Designing a minibinder against a Planctomycetota coiled coil protein

The target is a coiled coil domain-containing protein from Planctomycetota.

Target sequence: MSTRKSELLAALIHDLKQERDELKLKVHLGKMELQQEWQALEDKLDTLNRRYDPLKDAVEETAEDVWDSLKLVGGEISEGFERIRKSL

Starting binder sequence: NNPSKADIKQFEKNMKDSVDLYNLAYRALQRKAAAEGGTEAARAEVARKARAVGRALIRALEKELEELLQ

Structure prediction before any mutation:
Amino acid sequence: MSTRKSELLAALIHDLKQERDELKLKVHLGKMELQQEWQALEDKLDTLNRRYDPLKDAVEETAEDVWDSLKLVGGEISEGFERIRKSL
Amino acid sequence: NNPSKADIKQFEKNMKDSVDLYNLAYRALQRKAAAEGGTEAARAEVARKARAVGRALIRALEKELEELLQ
Repeated sequence: MSTRKSELLAALIHDLKQERDELKLKVHLGKMELQQEWQALEDKLDTLNRRYDPLKDAVEETAEDVWDSLKLVGGEISEGFERIRKSL
Repeated sequence: NNPSKADIKQFEKNMKDSVDLYNLAYRALQRKAAAEGGTEAARAEVARKARAVGRALIRALEKELEELLQ
């Protein structure tokens, strides 16, 4: 069960990285406020991505609470990218 | 072997990244609890889940420190 949740989070991170790459150039040409929101979202995604693997490797038991919490972080990043997409 | 200066800097970055991820998770948990009505039970769940995240991050850092010192 928790292994499946970690795999779903890994897939979400992968999709977020693709969305970041797709939006990057369009945001570069946008308003300063949009560029600032973009940078904050990119930093959050980088943080999540850099610590995902160490967490996956460190968990000894089912860690549903950990993966549920990180999925919430990923969801907020996804919502942020969607706001940016709608503002382009 | 003794850790290099670069290895120590990377571990320090790992610690900072871990604190940053903890704070992101804590804030996301708090926003979910607020959206669900901010009840005492919802706030207790935030505390429980935040502790779980913190413990996992500390465990990961301990393993990284052990590897650094070997």

Every structure and binding outcome described here is a computational prediction, not a measurement.

Step 1. What does R31Q, in the binder's first helix, do to the starting design?

Result: The substitution is predicted to be strongly damaging. Binder R31 forms a salt bridge with target E76, whereas the neutral glutamine finds no lasting partner and the binder docks differently. The charge pair probably helps hold the binder in position.

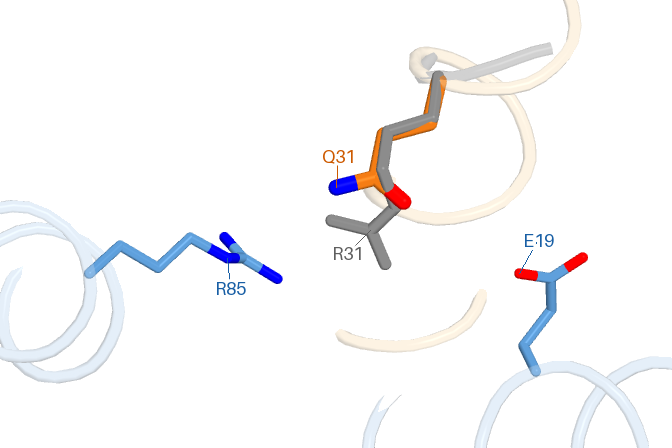
R31Q near target E19 and R85, with the old binder overlaid on the new pose, the old side chain gray, the new one orange and target residues blue. Dashes in these pictures mark polar contacts in a single prediction; the text counts only contacts that most of the models share.

Step 2. How does L57F, in the second helix, compare with the starting design?

Result: It is predicted to be tolerated, with no real change, and is not kept. Leucine and phenylalanine both rest against target L55, so the larger ring seems to add nothing to this hydrophobic contact.

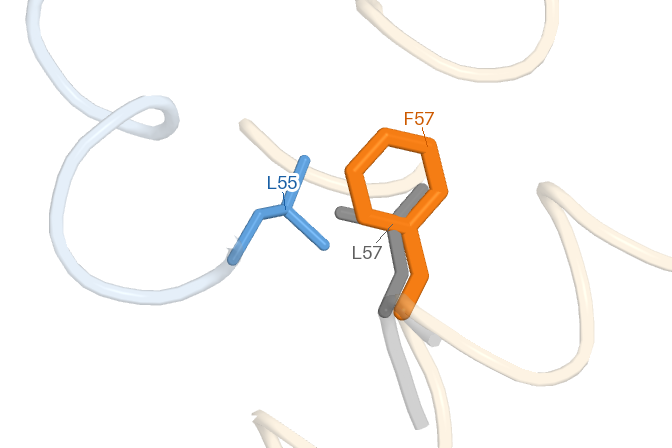
L57F beside target L55.

Step 3. What follows from A25W in the first helix?

Result: Tryptophan here is predicted to be severely damaging. Binder A25 only grazes target S69, L70 and V73, and the variant cannot be placed reliably on the target. The space between the helices probably suits a methyl group but not an indole ring.

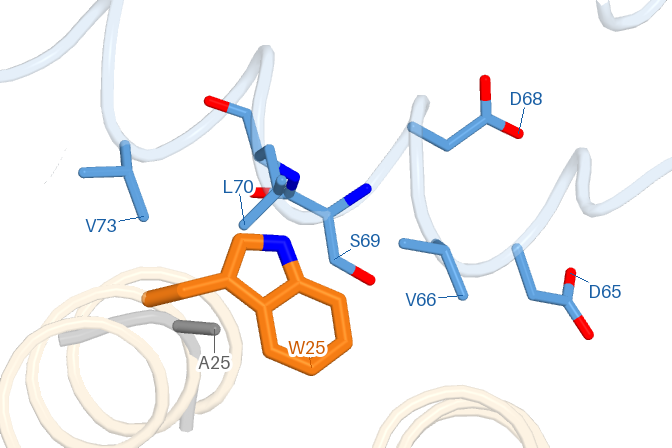
A25W overlaid on the earlier pose, among target residues including S69, L70 and V73.

Step 4. What is the effect of A56S in the second helix?

Result: This is predicted to be strongly damaging. Binder A56 lightly touches target L55, A58 and V66, while the serine variant has no dependable docking. A likely reason is that the hydroxyl gives up water without finding a hydrogen bond among these nonpolar side chains.

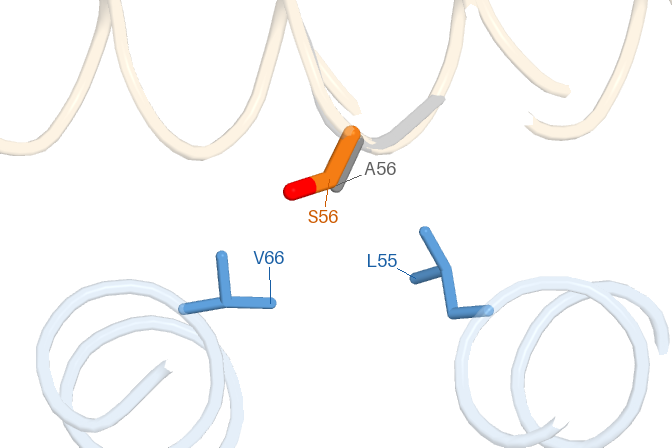
A56S overlaid on the earlier pose, with target L55 and V66.

Step 5. How does the design respond to E64K, a charge reversal in the second helix?

Result: The reversal is predicted to be highly damaging. Binder E64 makes a salt bridge with target R51, and lysine makes no persistent contact. Binder S18 also loses its hydrogen bond to R51, and new packing of binder V53 against target V66 does not compensate. The target arginine appears to need an acidic partner here.

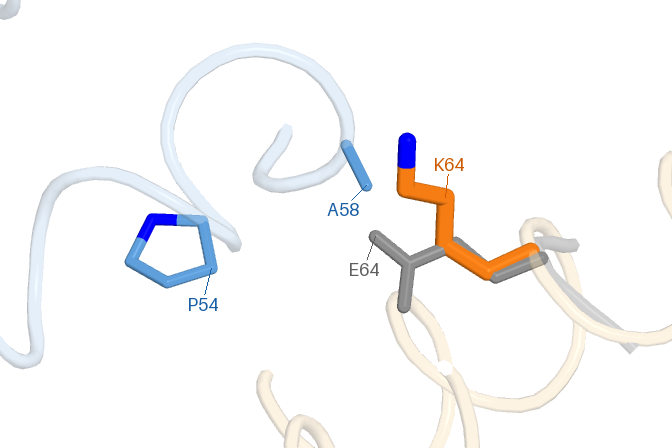
E64K with target P54 and A58, the old binder overlaid on the new pose.

Step 6. What happens with A47I in the second helix?

Result: The substitution is predicted to be advantageous, and this variant becomes the best design so far. Neither alanine nor isoleucine holds a contact with the target, so the interface does not explain the gain.

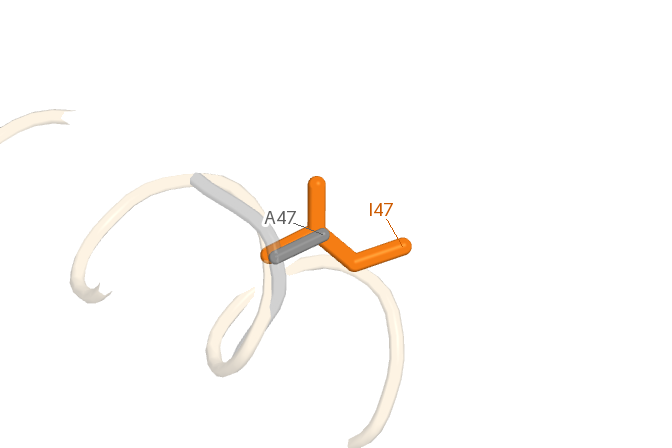
A47I, with no target residue near enough to draw.

Step 7. With A47I in place, what does A25L+K49F do, changing one residue in each helix?

Result: The pair is predicted to be severely damaging. Binder A25 skims target S69, L70 and V73, while binder K49 lies against target D65 and forms a salt bridge with D68. The variant yields no reliable complex. Crowding at position 25 would agree with step 3, but removing a positive charge beside two acids could matter too.

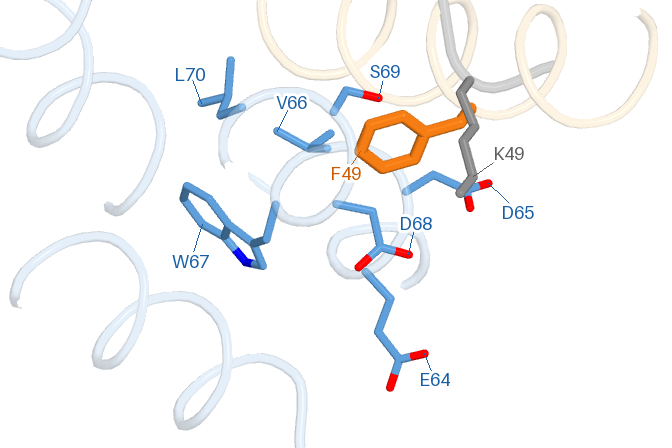
K49F overlaid on the earlier pose, with target residues including D65 and D68.

Step 8. How does L21F+V53A, also spanning both helices, fare?

Result: Together they are predicted to be strongly damaging. Binder L21 nestles against target L48, R51 and L70, and binder V53 brushes target V66 and S69. Afterward the binder's placement is uncertain. Added bulk at one site or lost bulk at the other could spoil the fit, and this step cannot separate them.

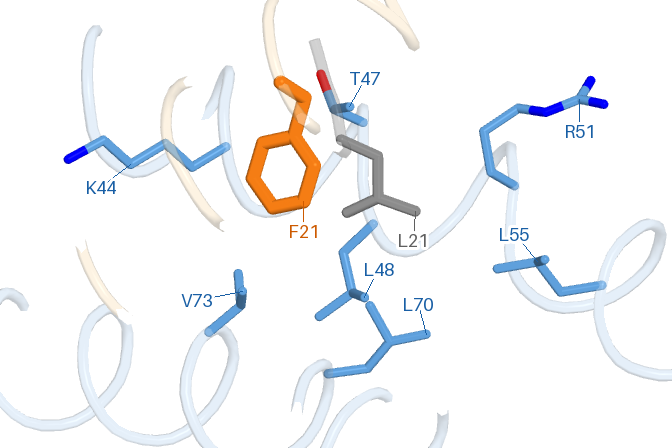
L21F overlaid on the earlier pose, with target residues including L48, R51 and L70.

Step 9. What comes of A28Y+A52K+R59S?

Result: The combination is predicted to be highly damaging. In the first helix, binder A28 sits against target L72 and V73. In the second, A52 grazes target D65 and V66, and R59 hydrogen bonds to the backbone of target A58. No trustworthy docking remains. Enlarging two alanines may obstruct close approach, and serine may be too short for the hydrogen bond, but no single cause is isolated.

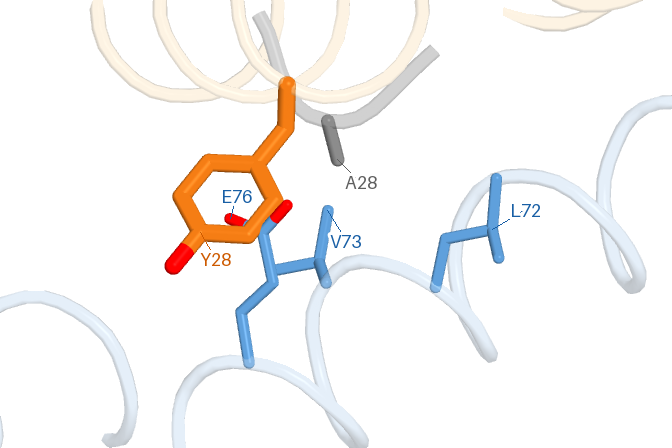
A28Y overlaid on the earlier pose, with target L72, V73 and E76.

Step 10. What does D17S+E64W, replacing an acid in each helix, do?

Result: This is predicted to be severely damaging. Binder D17 forms a salt bridge with target R50 and leans on R51, which also pairs with binder E64. The variant has no well-defined bound position. Lost charge pairing would fit step 5, although the bulk of tryptophan may contribute.

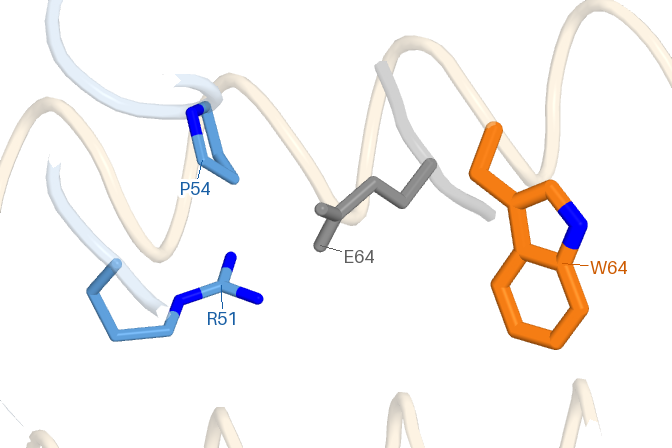
E64W overlaid on the earlier pose, with target R51 and P54.

Step 11. How does K13R+A28G, in the first helix, compare with the best design so far?

Result: It is predicted to be damaging. Binder K13 lies against target R50 despite their like charges, and arginine gives up that contact. Binder A28 packs against target L72 and V73, whereas glycine scarcely reaches L72. A new contact between binder A52 and target T62 does not offset the changes. Glycine may cost both packing and helix stability, though it is not tested alone.

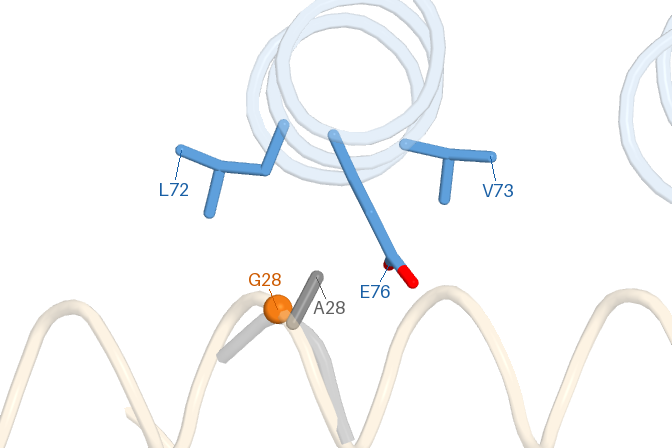
A28G with target L72, V73 and E76.

Step 12. What is the effect of K9R+K13Q+E45T?

Result: These substitutions are predicted to be tolerated, leaving the design about level, and are not carried forward. Binder positions 9 and 45, in the first and second helices, have no stable target contact before or after. Glutamine at 13 removes both the packing and the like charge beside target R50, effects that may cancel or simply be small.

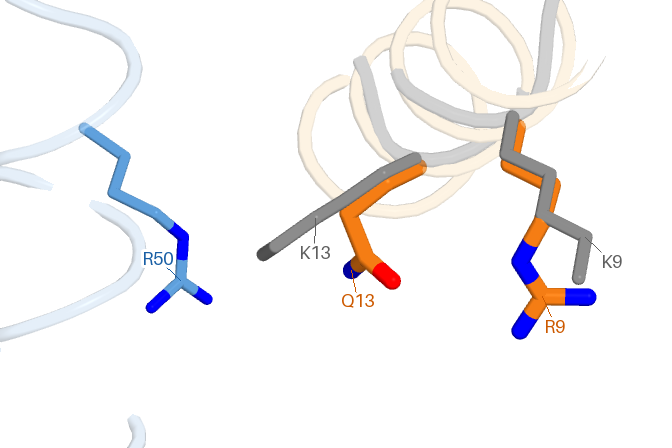
K13Q and K9R with target R50.

Step 13. What does N14W do in the first helix?

Result: Tryptophan is predicted to be damaging. In the best design so far, binder N14 both hydrogen bonds to target R51 and rests against it. W14 makes only glancing contact, and added packing of binder E64 against target P54 does not make up the difference. A compact polar group seems better suited to this arginine.

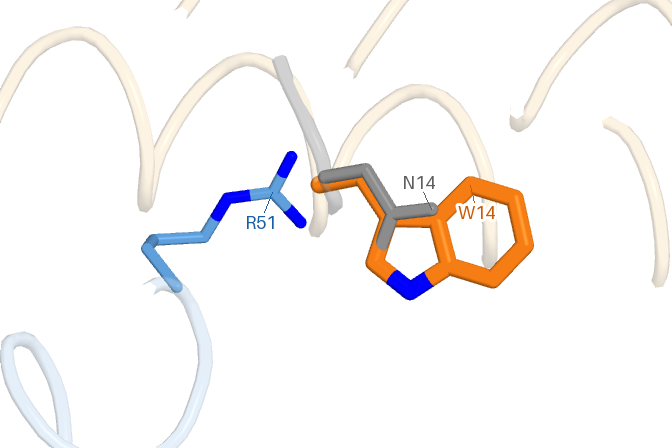
N14W beside target R51.

Step 14. How does the design respond to V19A+L57V+A60V?

Result: The set is predicted to be advantageous, and all three substitutions are kept. In the second helix, binder position 57 lets go of target L55, while position 60, which touched only target P54, now reaches both P54 and L55. Position 19, in the first helix, stays out of steady contact, and binder K49 loses its salt bridge with target D68. Valine at 60 may cover the hydrophobic patch better, but the gain belongs to the set.

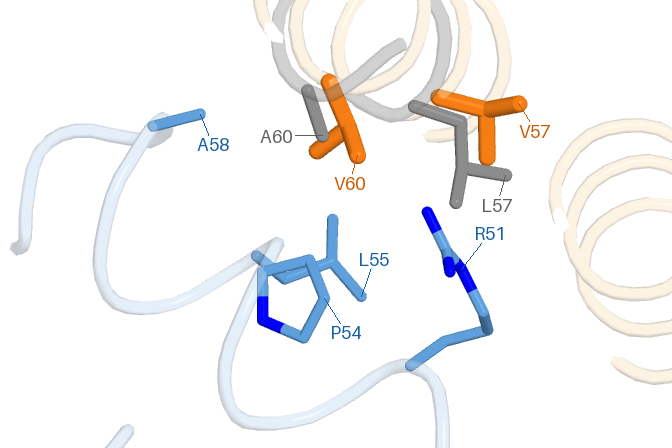
A60V and L57V with target R51, P54, L55 and A58.

Step 15. What follows from adding D7E+I58T, one substitution in each helix?

Result: This pair is predicted to be advantageous and joins the best design so far. Neither binder position engages the target consistently before or after, so the contacts leave the improvement unexplained.

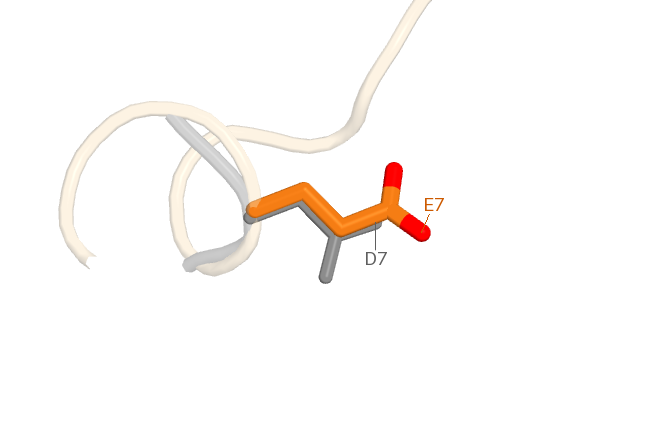
D7E, with no target residue near enough to draw.

Step 16. What happens with L21F+R48V, in the first and second helices?

Result: The pair is predicted to be damaging and is not kept. Binder L21 now contacts target T47, L48, R51 and L70, and phenylalanine trades T47 for L55. Binder R48 has a salt bridge with target D65, which valine hardly reaches. Binder K49 regains its bridge to target D68, but binder A28 and L29 lose their packing against target V73 and S69, respectively. The ring may displace the first helix, although L21F is never tested alone and the lost charge could also be responsible.

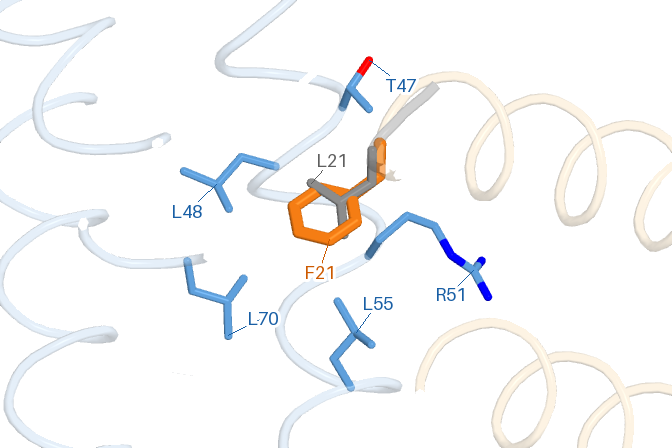
L21F with target T47, L48, R51, L55 and L70.

The best design overall comes from step 15. It carries D7E+V19A+A47I+L57V+I58T+A60V, a set predicted to be strongly advantageous relative to the start, and its interface is modelled with confidence.

Final binder sequence: NNPSKAEIKQFEKNMKDSADLYNLAYRALQRKAAAEGGTEAARAEVIRKARAVGRAVTRVLEKELEELLQ

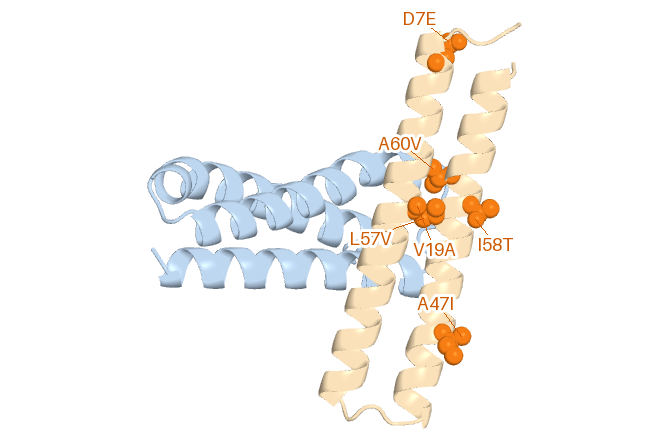
The whole final complex, with the target pale blue, the binder pale orange and side chains that differ from the start as orange spheres.

The predictions favor a binder that matches the target's charges. Acidic binder D17 and E64 pair with target R50 and R51, while the small polar N14 and S18 hydrogen bond to R51. Basic binder R31 and R48 meet target E76 and D65. Single substitutions support R31 and E64 most directly, whereas the bridge from binder K49 to target D68 appears dispensable.

Among these charges, the predictions favor nonpolar side chains of modest size. Binder L21 and L24 cover the surface around target T47, L48, L70 and V73, alanines at binder positions 25, 28 and 56 appear to let the helices sit close, and binder V60 spans target P54 and L55. Positions without steady target contacts are also worth varying. The predictions argue against removing the main charge pairs, placing bulky residues at binder positions 14 or 25, or putting a polar group at 56. Less directly, they also disfavor phenylalanine at 21 and replacing the alanine at 28.